Design review of a minibinder against a bacterial thioesterase domain-containing protein

The starting design is an 86-residue minibinder that threads one strand between two strands of its target, a bacterial thioesterase domain-containing protein.

Target sequence: MTLTPKERAARAAQAMWSPDRASQWLGMELAEVDEGAATLRLTVEPHHCNGHGMCHGGITFALADSAFAFACNSRNAATVAQQNNITYVAPAREGDTLTARAQERALNGRSGAYDVQVPTRPVP

Starting design: SKEREKRILKNFGKRMRAQKKQIVENYKEDNPDASQKEAEKYFQDLLDMMTDSLKDRIKQGRVAFMVGLSKKLNPPGKPPSKFLFN

Co-folded model of the target and the binder:
Amino acid sequence: MTLTPKERAARAAQAMWSPDRASQWLGMELAEVDEGAATLRLTVEPHHCNGHGMCHGGITFALADSAFAFACNSRNAATVAQQNNITYVAPAREGDTLTARAQERALNGRSGAYDVQVPTRPVP
Amino acid sequence: SKEREKRILKNFGKRMRAQKKQIVENYKEDNPDASQKEAEKYFQDLLDMMTDSLKDRIKQGRVAFMVGLSKKLNPPGKPPSKFLFN
Repeated sequence: MTLTPKERAARAAQAMWSPDRASQWLGMELAEVDEGAATLRLTVEPHHCNGHGMCHGGITFALADSAFAFACNSRNAATVAQQNNITYVAPAREGDTLTARAQERALNGRSGAYDVQVPTRPVP
Repeated sequence: SKEREKRILKNFGKRMRAQKKQIVENYKEDNPDASQKEAEKYFQDLLDMMTDSLKDRIKQGRVAFMVGLSKKLNPPGKPPSKFLFN
């Protein structure tokens, strides 16, 4: 039985998530996966914040990096980060839920390029 | 504000251009017959795509935008040998 691309992405994500202690320790949740795409969420807690009550940029980066990792491994070929560049657009505050959505933009041979967009989503 | 958005886009452009060498090298490695001009067009197309994506997200109140370059774990010239599951 041949897996669909979405089923393959889900099994690859399962294989990656179970041992991913760093993402789990930081409080991330794996929300969605598809071929070339992944969505993770993190609700900002006090221990994520700097002394001004804003989510530390390193935490935001870690979330984006995890989403990128799941997206680029979604085809079941083990894949690692080569380079990341992050641009901070707005601060996040305690209580905000950050949603990182990684999306494949180019895949050529062994190399891929992904964008990761990190919106805030207030809790109703 | 428009001034803040302009500054973000300018800085993003600089970061992408700093990645140009790696992107071009990756393309040429993966496409041995490609010319330098073809590899640079690939970079420009990627830059344009990512810039448009960032512009759209700034308008939507995003916290951050990241570009990630990935590499599969297999040596050049050998079949893929590592999978996440069997």

Binder residues 63 to 72 pair through backbone hydrogen bonds with target residues from Val80 to Ala90 on one side and Arg110 to Val118 on the other. Two binder helices lie over this shared sheet, and the binder's tail rests Leu84 and Phe85 against the target helix around Ala12. All structures and binding changes described here are computed, not measured. Each design is compared with the baseline, the best design up to that point, and edits always refer to the binder.

Following R4V/M50R/M66Y/L69Y, the target is predicted to be bound far worse than by the baseline. The original binder residues are spread across the interface: Arg4 hydrogen-bonds to the backbone of target Val89, Met50 lies against target Arg105 and Ala113 to Asp115, Met66 sits by target Phe61 and Phe68, and Leu69 touches target Gln83 and Ala113. The variant has no reliable modelled arrangement, so no single edit can be blamed.

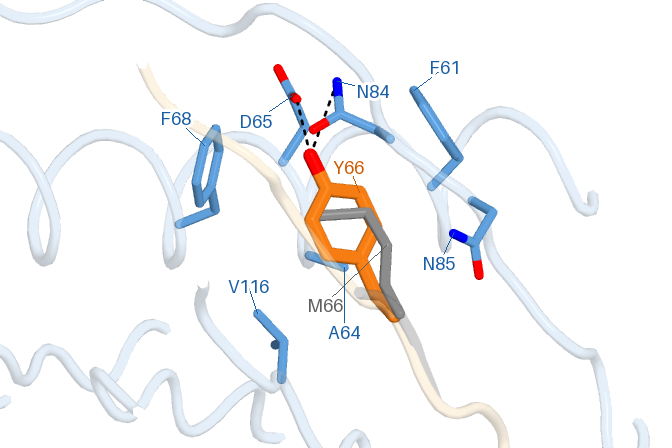
M66Y is shown with the old side chain in gray, the new one in orange, and target residues including Phe61, Asp65, Phe68 and Asn84 in blue. In every panel, a dashed line is a polar contact in that particular model; a bond that most other predictions lack is treated as absent in the text.

Against the target, L69K makes for a far worse predicted binder. Again the complex cannot be placed with confidence. Binder Leu69 lies between target Gln83 and Ala113, where a fully charged side chain may be costly to shield from water.

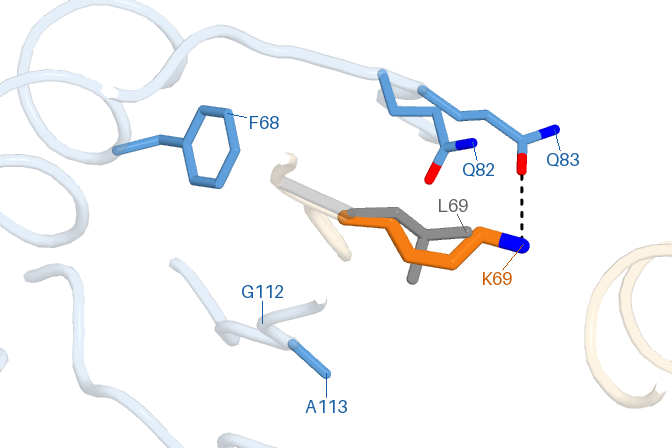
L69K is shown with target Phe68, Gln82, Gln83, Gly112 and Ala113.

The predicted effect of P76R on binding is about neutral. Binder Pro76 leans on target Arg110, whereas the arginine finds no lasting partner, and binder Asn74 loses its backbone hydrogen bond to that target residue. These loop contacts seem to matter little. The starting design remains the baseline.

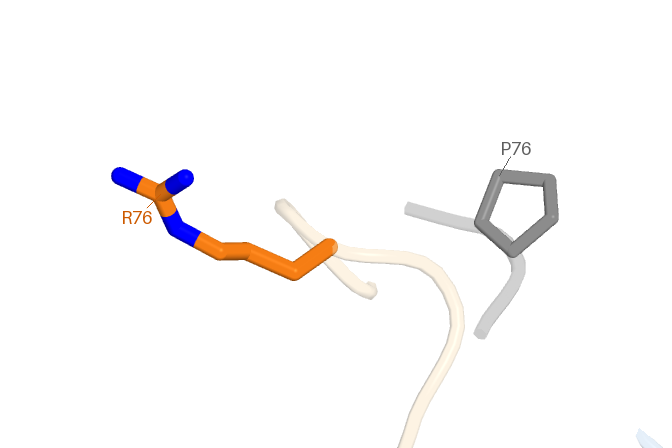
P76R is shown with the old binder laid onto the new pose and no target residue close enough to draw.

Taken as a pair, L69H/K72I appears to favor binding in the model. Both positions keep their backbone pairing. Binder His69 still touches target Gln83 but leaves Ala113, and binder Ile72 keeps target Arg110 but leaves Ala77. Elsewhere, binder Arg15 gains a hydrogen bond to target Thr87. Histidine, polar but usually uncharged, may suit a glutamine neighbor, though neither edit is isolated. This design becomes the baseline.

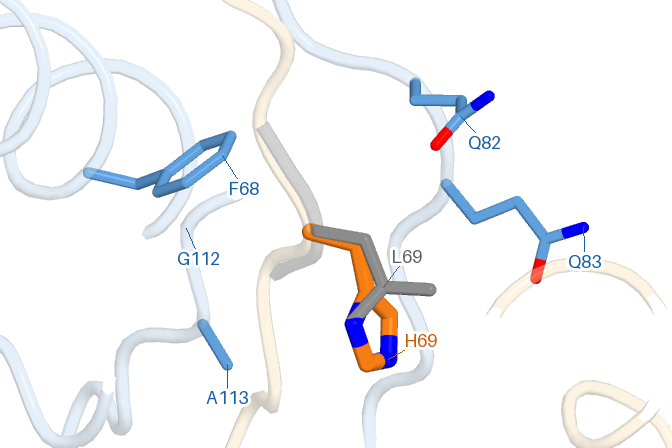
L69H is shown with target Phe68, Gln82, Gln83, Gly112 and Ala113.

As a result of R15Y, a great deal of predicted affinity is lost. The tyrosine stays against target Asn85, gives up the bond to Thr87 and reaches Gln83. Along the same helix, binder Gln19 loses its hydrogen bond to target Asn85, and binder Gln22 leaves target Gln82. The bulky ring may disturb how the helix sits on the sheet.

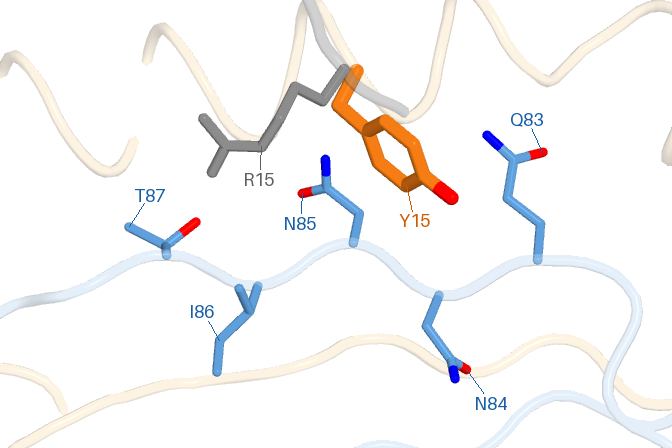
R15Y is shown beside the target strand from Gln83 to Thr87.

Here is the call for S70E/K82V: predicted binding is down. Binder Ser70 fits against target Phe68 and Cys72, and glutamate extends that contact to target Thr79, Gly112 and Tyr114. Binder Val82 keeps the backbone bond to target Ala78 and adds packing there. Burying a carboxylate among aromatic rings could outweigh the added contact, although the valine may share the blame.

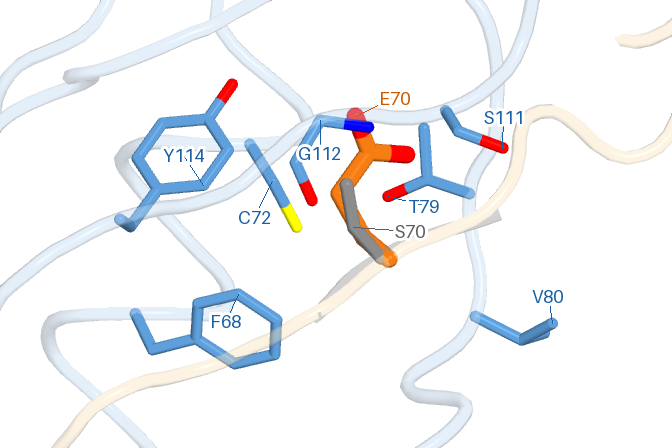
S70E is shown with target residues including Phe68, Cys72, Thr79 and Tyr114.

Following M66Y/K71L/I72K/N86Q, the target is expected to be bound better than by the baseline. Binder Tyr66 keeps methionine's packing against target Phe61, Ala64, Phe68, Asn84, Ile86 and Val116, and adds hydrogen bonds to Asp65 and Asn84. A ring tipped with a hydroxyl plausibly suits this partly polar pocket. Binder Leu71 removes a positive charge beside target Arg110 and touches target Gln82, the restored Lys72 regains target Ala77, and Gln86, like the asparagine before it, only grazes target Arg11. The credit cannot be divided, but the earlier loss involving M66Y likely reflects the rest of that design. All four edits carry forward.

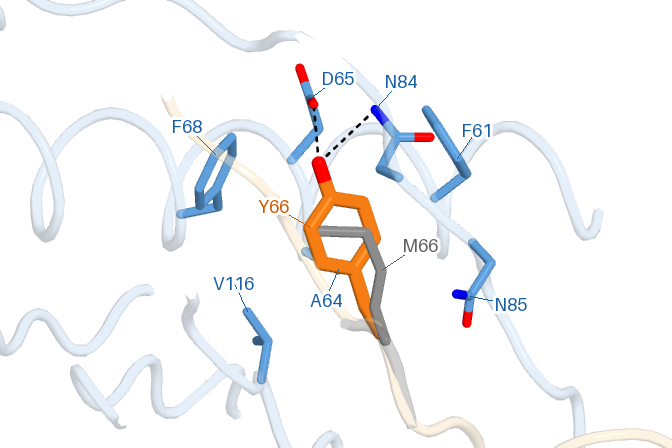
M66Y is shown with target residues including Phe61, Asp65, Phe68, Asn84 and Val116.

Against the target, E29I/Y66Q/V67Y/G68Y makes for a much weaker binder in the model. Binder Ile29 loses the glutamate's salt bridge to target Arg110, and Gln66 gives up much of the pocket, including the bonds to target Asp65 and Asn84. Binder Tyr68 reaches into that pocket and bonds to target Asp65, while Tyr67 touches target Ala113. A ring supplied from another position does not rescue this combination.

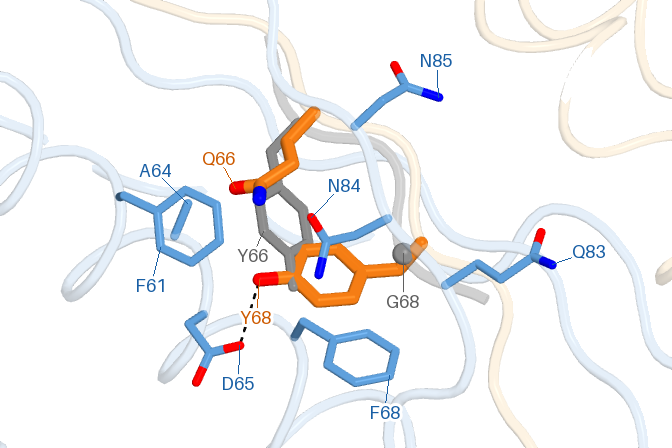
Y66Q and G68Y are shown with target residues including Phe61, Asp65, Phe68 and Asn84.

The computed effect of V63P/Y66M/H69L/L84G on binding is strongly negative. Binder Pro63, lacking an amide hydrogen, loses the backbone bond to target Val118. Binder Gly84 abandons leucine's hold on target Ala12, Met16, Asn73, Asn76 and Ala78. The other two edits restore starting residues, with Met66 forgoing the bonds to target Asp65 and Asn84. Several anchors weaken together, so their shares are unknown.

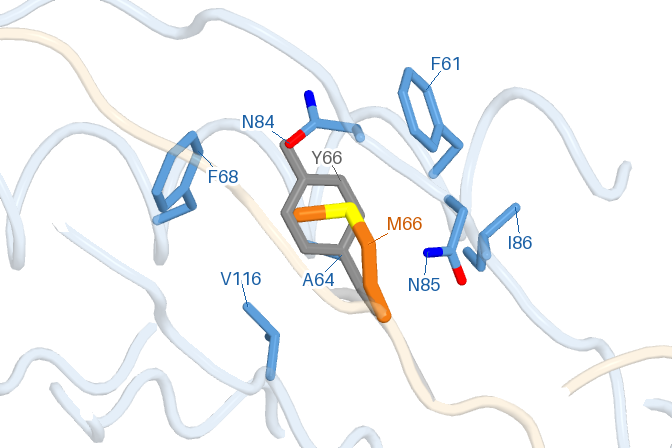
Y66M is shown with target residues including Phe61, Phe68, Ile86 and Val116.

Taken together, D30Q/P76Y appears to disfavor predicted binding. Binder Gln30 keeps the hydrogen bond to the backbone of target Arg110 but cannot form aspartate's salt bridge with it, and binder Tyr76 loses proline's contact with that arginine. Since replacing Pro76 was about neutral earlier, the missing negative charge is the likelier cause.

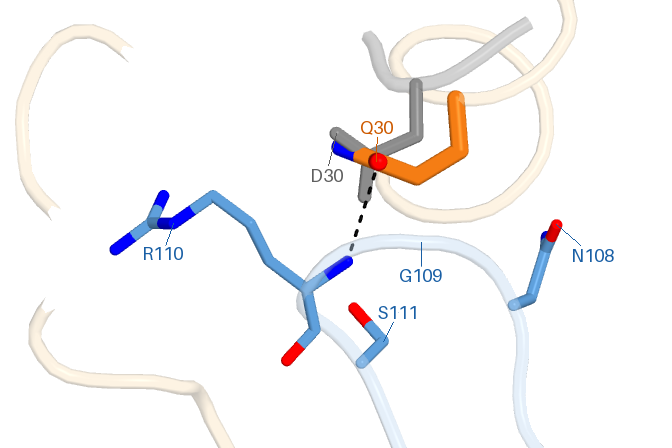
D30Q is shown with target Asn108, Gly109, Arg110 and Ser111.

As a result of R57A, predicted affinity toward the target is gained. Alanine touches target Gln117 as the arginine did. Binder Ser53 now bonds to that glutamine through its backbone instead of its side chain, and binder Ile58 meets target Val89. The smaller residue may let the second helix settle more closely on the sheet. This design becomes the baseline.

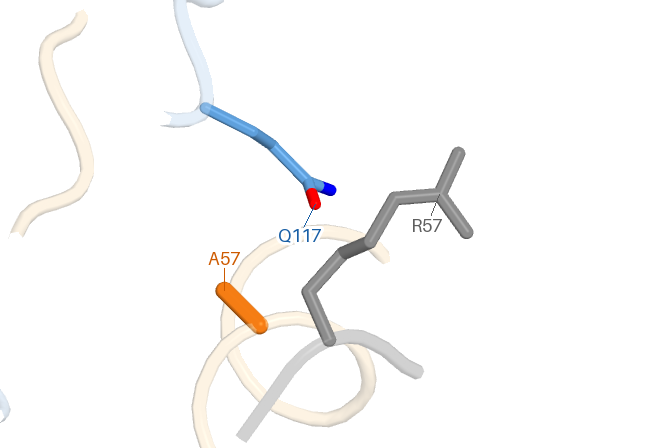
R57A is shown with target Gln117.

Here is the call for R15M/L71S: modelled binding is down. Binder Met15 still touches target Asn85 but loses the hydrogen bond to Thr87. Binder Ser71 keeps its backbone pairing with target Val80 but loses leucine's packing against target Gln82 and Arg110, presumably for lack of reach. Binder Gln19 also sheds hydrogen bonds to the target strand. Either edit could be responsible.

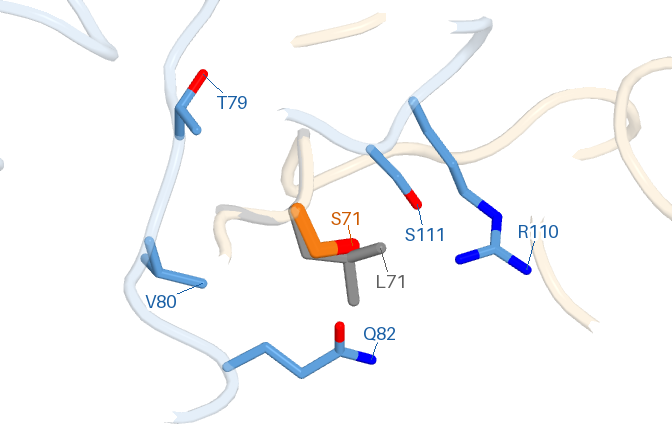
L71S is shown with target Thr79, Val80, Gln82, Arg110 and Ser111.

Following L46G/S70Y/P75V/F83Y, the target is predicted to be bound far more weakly than by the baseline. Binder Gly46 loses contact with target Ala113 and may loosen its own helix. Binder Tyr70 touches more of the target but loses serine's side-chain bond to the backbone of target Gly112, and may be too large for the site. Binder positions 75 and 83 keep their contacts much as before, so suspicion falls on the first two edits.

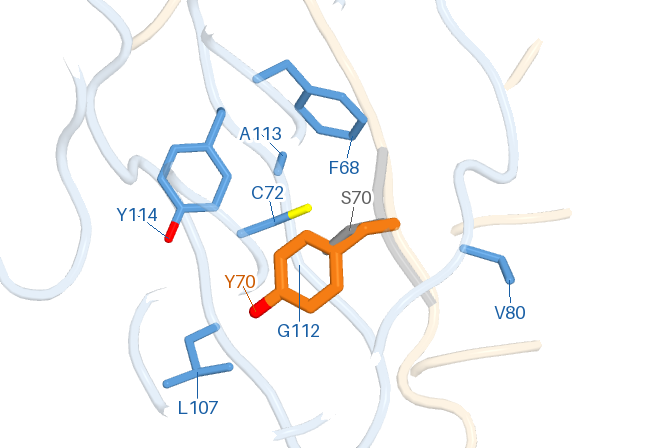
S70Y is shown with target residues including Phe68, Cys72, Gly112 and Tyr114.

Against the target, R15N/D56S makes for an essentially unchanged binder in the prediction. Binder Asn15 stays against target Asn85 without bonding to Thr87, and Ser56 loses only a marginal contact with target Gln117. The bond to target Thr87 thus looks dispensable, which supports bulk as the trouble with R15Y. The baseline stays.

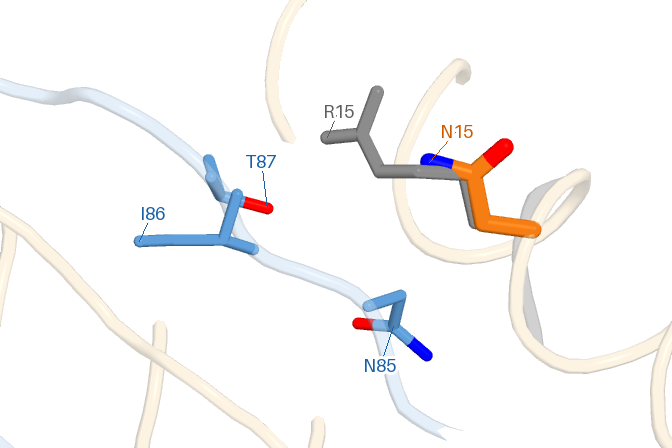
R15N is shown with target Asn85, Ile86 and Thr87.

The expected effect of P80V on binding is about neutral. Proline and valine both offer a small nonpolar surface to target Ala77, and the other contacts hold. The edit is not carried forward.

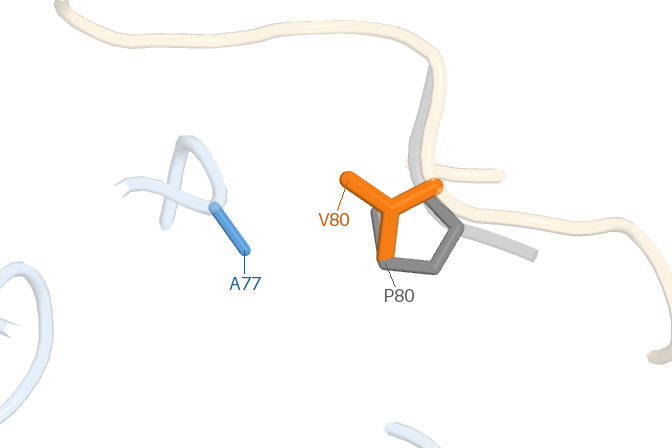
P80V is shown with target Ala77.

Taken on its own, N26S appears to disfavor binding in the model. Binder Asn26 bridges the two flanking target strands by hydrogen-bonding to Gln82 and Ser111. Serine makes neither bond, probably because it is too short, and binder Gln19 also loses its bonds to target Gln83, Asn84 and Asn85.

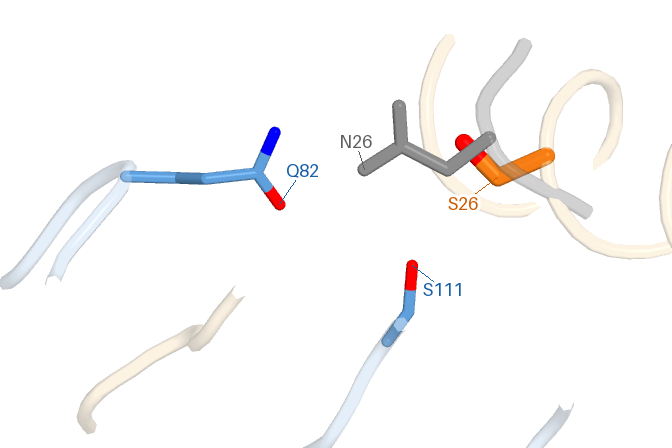
N26S is shown with target Gln82 and Ser111.

The best design overall carries R57A/M66Y/L69H/K71L/N86Q. It is predicted to bind far better than the start, and its interface is modelled with confidence.

Final design: SKEREKRILKNFGKRMRAQKKQIVENYKEDNPDASQKEAEKYFQDLLDMMTDSLKDAIKQGRVAFYVGHSLKLNPPGKPPSKFLFQ

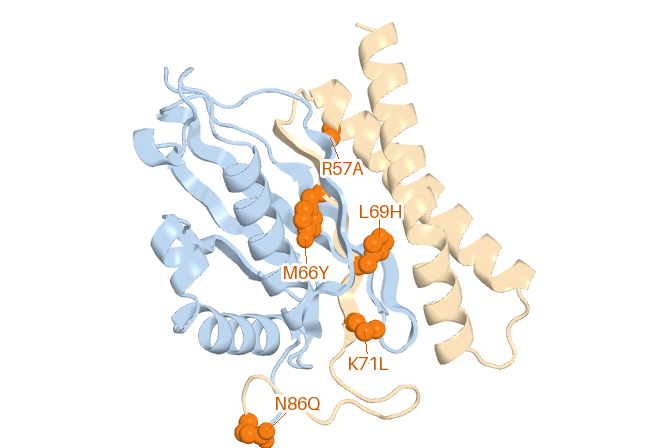
The whole final complex is shown with the target in pale blue, the binder in pale orange and the side chains that differ from the start as orange spheres.

The predictions favor a binder strand that pairs along both edges from position 63 to 72. On that strand they favor valine at 63, tyrosine at 66 for the pocket around target Phe61 and Asp65, histidine at 69, a small serine at 70 and a nonpolar leucine at 71, though most of these preferences come from combined edits. On the binder helices, they favor a bridging amide at 26, an acid at 30 near target Arg110 and a small residue at 57, with Gln19, Leu46 and Met50 kept against the sheet. Binder Leu84 and Phe85 supply the tail's nonpolar anchor, while positions 76 and 80 seem more tolerant. The clearest things to avoid in the binder are lysine at 69, tyrosine at 15 and serine at 26. Proline at 63, large residues at 68 or 70, and glycine in place of a packing leucine are also suspect, since each appears only in designs predicted to bind worse.